User: The target is phosphoribosylanthranilate isomerase from Bacillales: MSNNTLYERFLLLAEDFNRQSDIVPLLYGSLGLEVLTGADTYPEDIDVLVPLAFLQDRWDELRQLIESRGYTLVDLREREFDNGQHKIAFADIEDLEAFAGIRPEEIEEREDGAAKYKLLNLRQYYAVYNRSVLDGYRIGTRNKKDNEKIELIENLLGQ

The starting design is a 94-residue minibinder: SERERRLRARYVELYRESKAALERGAPAEELAELGRANLEFAEINPRYSDHQRQYMRGDLEDLLEAESLGAMAFILRKIVRAISASYPSPEELQ

This is the structural model for those sequences.
């Protein structure tokens, strides 16, 4: 599907989550930051946060949904799928409170066409990336560009 | 059954021990021991699926490879929450 951007691909998956699983996924990682800020973060993957149940008791439901869209599970530890063009990875939205003090009700919900999804604001992104740099640990996939992203965020916040 | 009662007793013990260690800021060696004990519990308990066990194995590897005590503590909290999501609170199991 050479005409789809990563963001457009995410929107299609979000519609599926909204309709089939009755959940509103959170767009995370460098793609989410690019959507939020308009700054090019050079995203190569889609990072998504979902309720813990979909990583445990309802994992088969998540796996079947993603695989029905042409992905193959390639890393169970990272909950990472690949469609031959890009990867999509899933992590636990409920980690945000314990990791960075972000309560679920504080996260804004957006609509774009038929898709509903959650997106962190800039200060929330800062809290997550700052904790990741300090602890040497990331929620989601283990990407190596956190320092560059935190510098971008600090500039945007006037810090 | 008797086996289920032993599993419930072990769950309560691990839950309380893990929470106490996290609250007092236990050292890395203790957090690692608790991570292993929680995984061992999940491995022997038929309540958990093979997928749940595989997920927890990944978390234990992350805990053991963590670069900071903060990351270790956070990951142990993840493991404990994953186990307790399938159990009533310790008070209700009493």
């Amino acid at each position: 599907m050479s005409n789809n951007t990563l963001y457009e691909r995410f929107l299609l998956l979000a519609e599926d989550f909204n309709r089939q699983s009755d959940i509103v996924p959170l767009l995370y990682g460098s793609l989410g930051l690019e959507v939020l800020t308009g700054a090019d973060t050079y995203p190569e993957d889609i990072d998504v946060l979902v309720p813990l149940a979909f990583l445990q008791d309802r994992w088969d439901e998540l796996r079947q949904l993603i695989e029905s869209r042409g992905y193959t599970l390639v890393d169970l530890r990272e909950r990472e799928f690949d469609n031959g063009q890009h990867k999509i990875a899933f992590a636990d939205i409920e980690d945000l409170e314990a990791f960075a003090g972000i309560r679920p009700e504080e996260i804004e919900e957006r609509e774009d066409g038929a898709a509903k999804y959650k997106l962190l604001n800039l200060r929330q992104y800062y809290a997550v990336y700052n904790r990741s740099v300090l602890d040497g640990y990331r929620i989601g996939t283990r990407n190596k560009k956190d320092n560059e992203k935190i510098e971008l965020i600090e500039n945007l916040l006037g810090q | 059954s008797e086996r289920e009662r032993r599993l419930r007793a072990r769950y309560v013990e691990l839950y309380r021990e893990s929470k106490a260690a996290l609250e007092r800021g236990a050292p890395a060696e203790e957090l690692a021991e608790l991570g292993r004990a929680n995984l061992e519990f999940a491995e022997i308990n038929p309540r958990y699926s093979d997928h749940q066990r595989q997920y927890m194995r990944g978390d234990l590897e992350d805990l053991l490879e963590a670069e900071s005590l903060g990351a270790m503590a956070f990951i142990l909290r993840k493991i404990v929450r994953a186990i307790s999501a399938s159990y009533p609170s310790p008070e209700e199991l009493q």

How does it sit on the target?

Advisor: Mainly through its third and fourth helices. On helix 3, His51 lies against the target's Trp59 and Leu76, while Glu61 and Asp62 pair with target Arg77. On helix 4, Phe74 nestles among the target's Asp95, Ala98, Phe99 and Tyr137, and Lys78 and Arg81 meet target aspartates. All structures and binding outcomes here are predictions, unsupported by experiment.

User: What does H51A/G58T/R81V do?

Advisor: Predicted binding is much weaker, and the candidate cannot be placed reliably. It gives up His51's hydrogen bond to the backbone of target Leu55 and Arg81's salt bridges to target Asp92 and Asp95, and adds a branched side chain near target Arg77. Any of these could contribute.

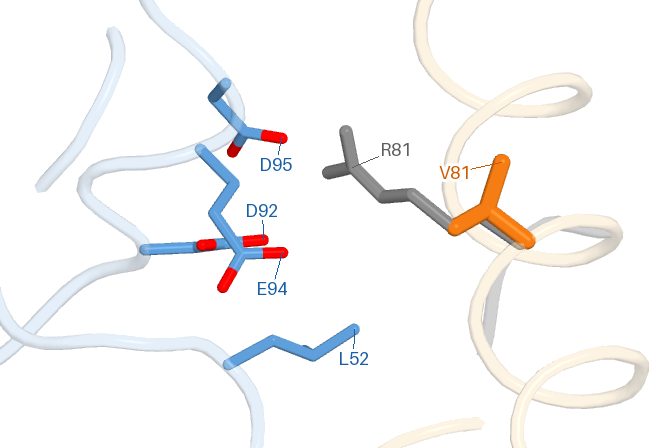
R81V overlaid on the starting pose, with the old side chain gray, the new one orange, and target residues including Asp92 and Asp95 blue. Here and below, any dashes link polar atoms that lie close in one sampled model; some don't hold up in repeat predictions, and the text doesn't count them.

User: And H51N alone?

Advisor: It is expected to enhance affinity and becomes the current lead. Asn51 keeps target Trp59, trading the Leu55 and Leu76 contacts for Gln56. Nearby, the binder's Gln54 gains a hydrogen bond to target Arg79, and Tyr55 reaches target Leu52, though Arg81 leaves target Glu94. The smaller side chain may let helix 3 settle differently.

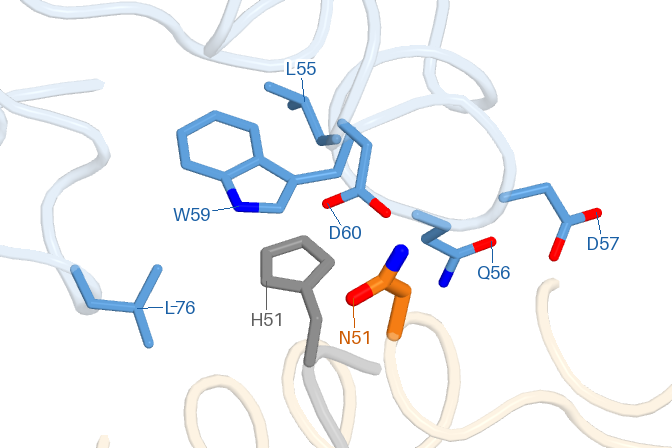
H51N beside target Leu55, Gln56, Trp59 and Leu76.

User: How does R3E/I44A/N51Q/Q54E compare?

Advisor: It comes out behind in the prediction. The longer Gln51 touches target Leu76 instead of Gln56, Glu54 lacks the hydrogen bond to target Arg79, and the binder's Tyr55 loses target Leu52 and Leu55. Positions 3 and 44 lie off the interface, so the helix 3 changes are likelier causes.

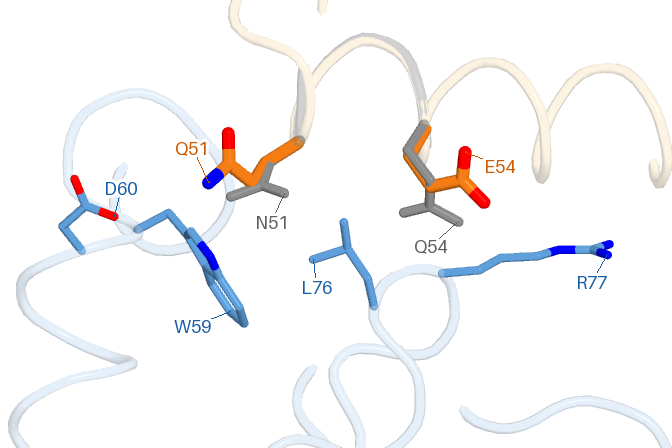
N51Q/Q54E near target Trp59 and Leu76, with the old binder overlaid on the new pose.

User: What about N51A/Q54V/E65Q/I75T?

Advisor: Computed binding goes down sharply, leaving no dependable pose. In the current lead, Asn51 meets target Gln56 and Trp59, Gln54 bonds to target Arg79, Glu65 pairs with target Arg77, and Ile75 rests on target Tyr137. Polar groups, a charge and hydrophobic surface go together, so the cause is unresolved.

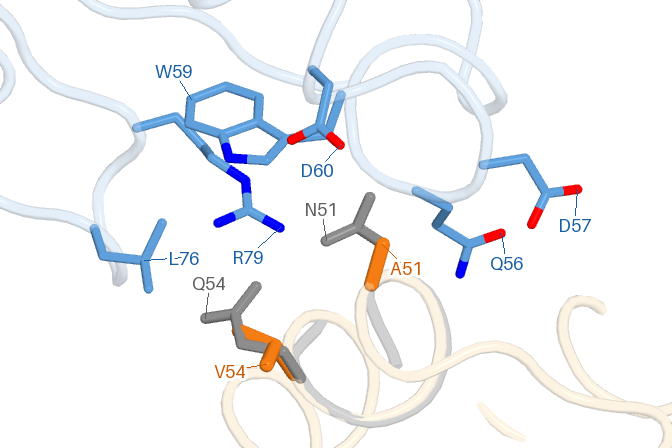
N51A/Q54V overlaid on the earlier pose, near target Gln56, Trp59, Leu76 and Arg79.

User: What does Q54E do by itself?

Advisor: It is expected to reduce affinity. Glu54 still touches target Leu76 but loses the hydrogen bond to Arg79, although its charge might seem to suit arginine. The binder's Glu65 also loses its salt bridge to target Arg77. New hydrogen bonds from Asn51 to the target apparently do not compensate.

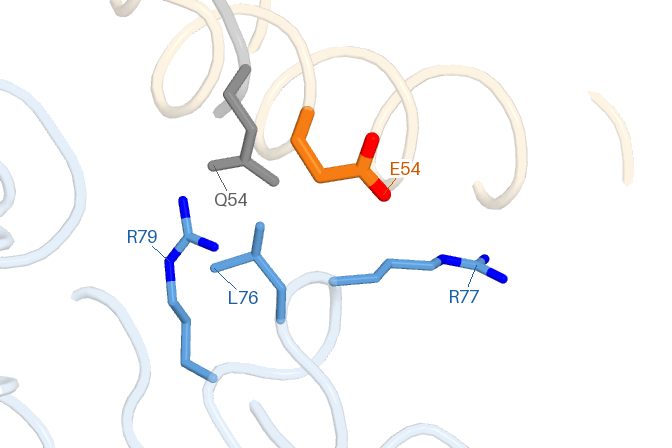
Q54E beside target Leu76, Arg77 and Arg79.

User: And R5E/N51D/S68D?

Advisor: This is expected to be a far weaker binder, with no trustworthy placement. Binder Arg5 is outside the interface, but Asn51 sits near target Asp57 and Asp60, and Ser68 bonds to the backbone of target Asp135. Both new aspartates could therefore face charge repulsion.

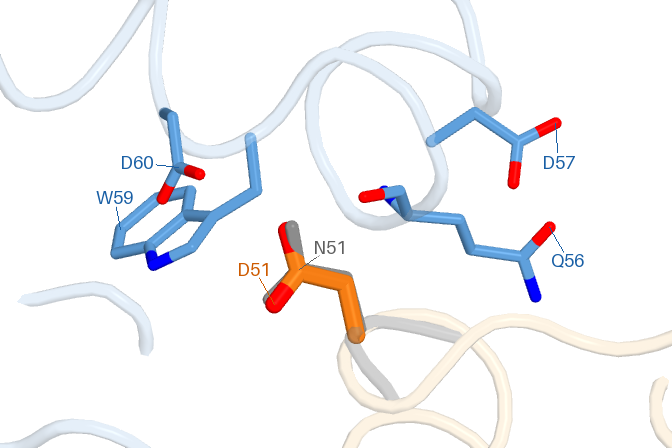
N51D overlaid on the earlier pose, near target Gln56, Asp57, Trp59 and Asp60.

User: How does Q52V/F74I/K78Q fare?

Advisor: It falls far behind in the prediction, and its position is uncertain. Valine cannot reproduce Gln52's hydrogen bond to target Asp57, isoleucine lacks Phe74's ring against target Phe99 and Tyr137, and glutamine removes Lys78's charge opposite target Asp95. Their separate costs are unknown.

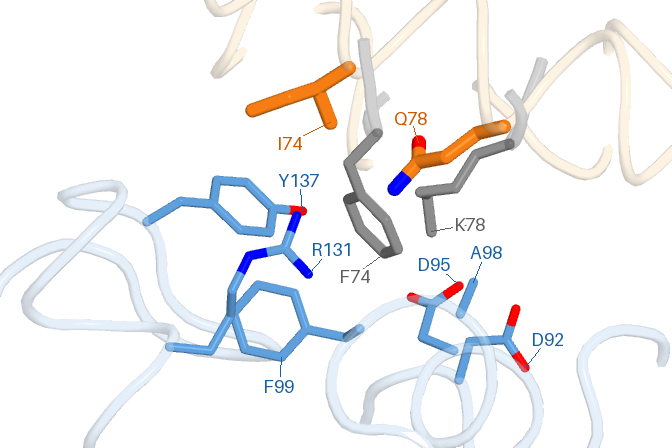
F74I/K78Q overlaid on the earlier pose, near target Asp95, Phe99 and Tyr137.

User: What about D50E/Q54E/G58F/I75V?

Advisor: Computed binding goes up, making this the current lead. Gly58 only grazes target Arg77, whereas Phe58 lies against both Leu76 and Arg77. Val75 keeps target Tyr137, Glu50 stays off the interface, and Glu54 again loses the bond to target Arg79. Since Q54E alone is unfavorable, the ring filling empty space is a plausible explanation, though no candidate isolates it.

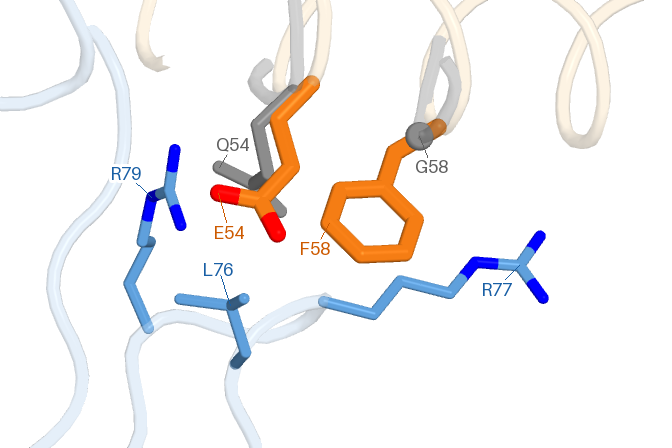
Q54E/G58F beside target Leu76, Arg77 and Arg79.

User: What happens with Y55I/F58R/K78H/A82L?

Advisor: Predicted binding is much weaker, with no reliable arrangement. The binder loses Tyr55's ring against target Leu52, Leu55 and Gln56, and replaces Phe58 with a positive charge beside target Arg77. Mostly neutral histidine probably substitutes poorly for Lys78 opposite target Asp95, while Leu82 adds bulk near target Gln56.

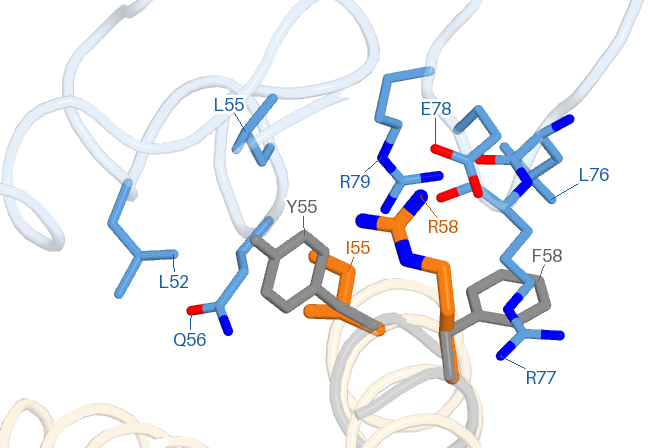
Y55I/F58R overlaid on the earlier pose, near target Leu52, Leu55, Leu76 and Arg77.

User: And D62P/K78Q?

Advisor: The pair is expected to reduce affinity greatly, and no convincing pose emerges. It removes the charges linking Asp62 to target Arg77 and Arg142, and Lys78 to target Asp95. Proline may also distort helix 3.

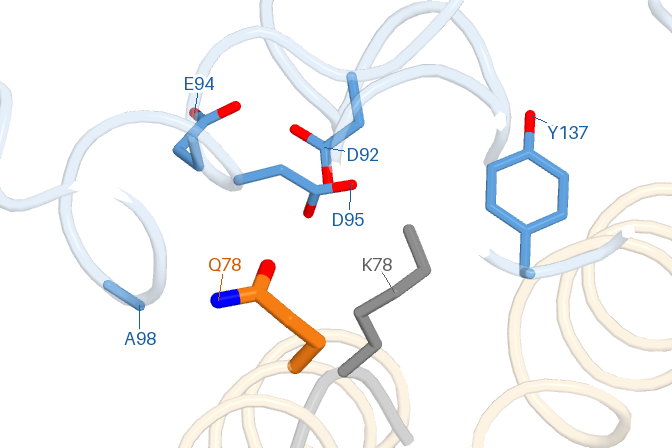
K78Q near target Asp92, Glu94 and Asp95.

User: What does E67N/S68Y do?

Advisor: Computed binding drops steeply. In this binder loop, Glu67 skims target Asp135 and Gly136, while Ser68 hydrogen-bonds to the Asp135 backbone. Neither replacement holds a contact, and binder Ala71 loses target Tyr137. Tyrosine may be too large for this close approach.

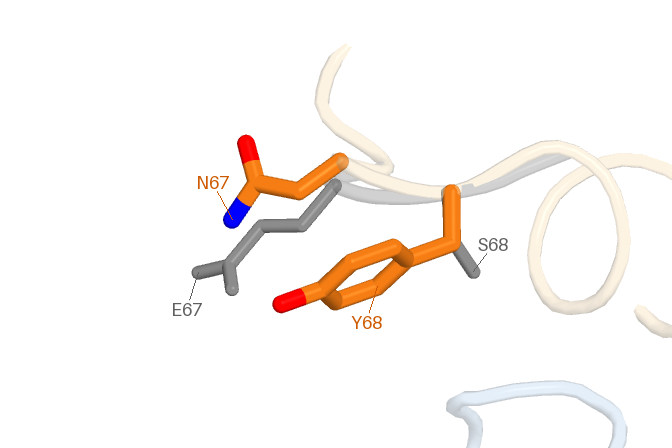
E67N/S68Y, with the old binder overlaid on the new pose and no target residue close enough to draw.

User: How about R16F/A82T?

Advisor: It comes out ahead in the prediction and becomes the current lead. Ala82 merely brushes target Gln56, whereas Thr82, with its hydroxyl, forms a hydrogen bond there. That may explain the gain, although an indirect effect of position 16, off the interface on helix 1, remains possible.

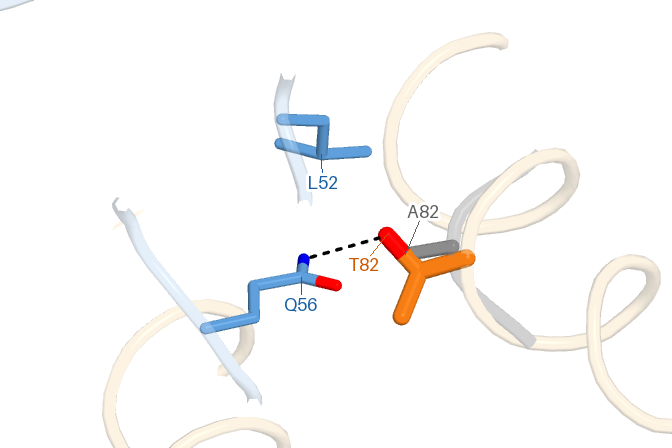
A82T beside target Leu52 and Gln56.

User: And N51D/F58W/F74A?

Advisor: This candidate is expected to be a much weaker binder, and its placement is unresolved. Ala74 would vacate most of the space beside target Ala98, Phe99 and Tyr137. Asp51 again brings negative charge near target aspartates, and Trp58 may crowd target Leu76 and Arg77. No single change can be blamed.

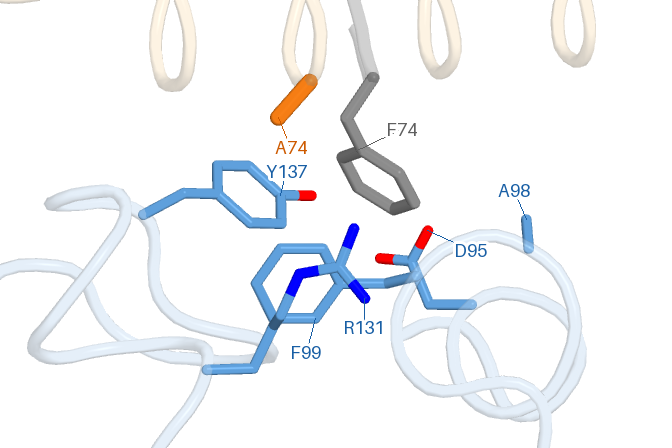
F74A among target Asp95, Ala98, Phe99 and Tyr137.

User: What about R3E/M72I/R77V?

Advisor: Predicted binding is stronger, so this becomes the current lead. None of the replaced binder residues consistently touches the target, and of the new ones only Val77 grazes it, at Ala98. Elsewhere, binder Asp62 gains contact with target Tyr137, and Gly70's backbone bonds to target Arg131. Helix 4 may sit differently, but direct contacts do not explain the result.

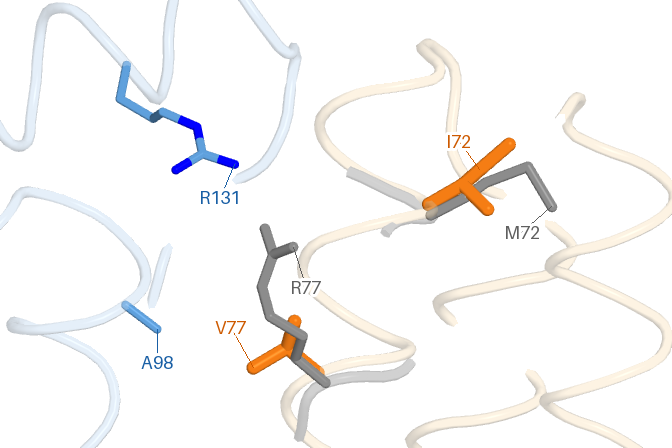
M72I/R77V near target Ala98 and Arg131.

User: And E67K?

Advisor: Computed binding is essentially unchanged, and the current lead keeps Glu67. Neither side chain engages the target, which may be why this loop position tolerates charge reversal.

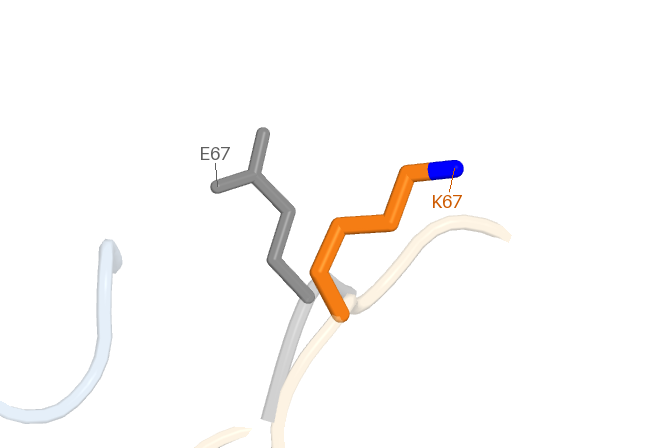
E67K, with no target residue close enough to draw.

User: Which design is best overall?

Advisor: The one carrying R3E/R16F/D50E/H51N/Q54E/G58F/M72I/I75V/R77V/A82T. Its interface is confidently modelled, and its predicted binding is far stronger than the starting design's.

Its sequence is: SEEERRLRARYVELYFESKAALERGAPAEELAELGRANLEFAEINPRYSENQREYMRFDLEDLLEAESLGAIAFVLVKIVRTISASYPSPEELQ

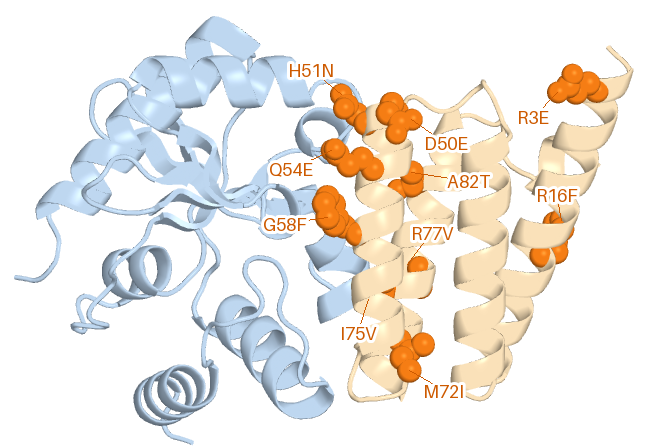
The whole final complex, with the target pale blue, the binder pale orange, and side chains that differ from the start as orange spheres.

User: What does this target want from a binder?

Advisor: The predictions favor aromatic contacts flanked by complementary charges. The binder's Tyr55 covers target Leu52 and Leu55, Phe58 covers target Leu76 and Arg77, and Phe74 meets target Phe99 and Tyr137. Acidic binder positions 61, 62 and 65 face the target's Arg77 and Arg142 patch, while basic 78 and 81 face its Asp92 and Asp95 patch. Binder Glu54 ultimately pairs with target Arg79 despite faring worse alone, so its value may depend on context.

Small polar residues suit the edges: Asn51 and Thr82 by target Gln56, and Ser68 by target Asp135. The predictions argue against removing the rings or paired charges, adding acid at binder position 51 or 68, bulk at 68, or proline within helix 3. Those warnings come from combined changes, so each is an inference.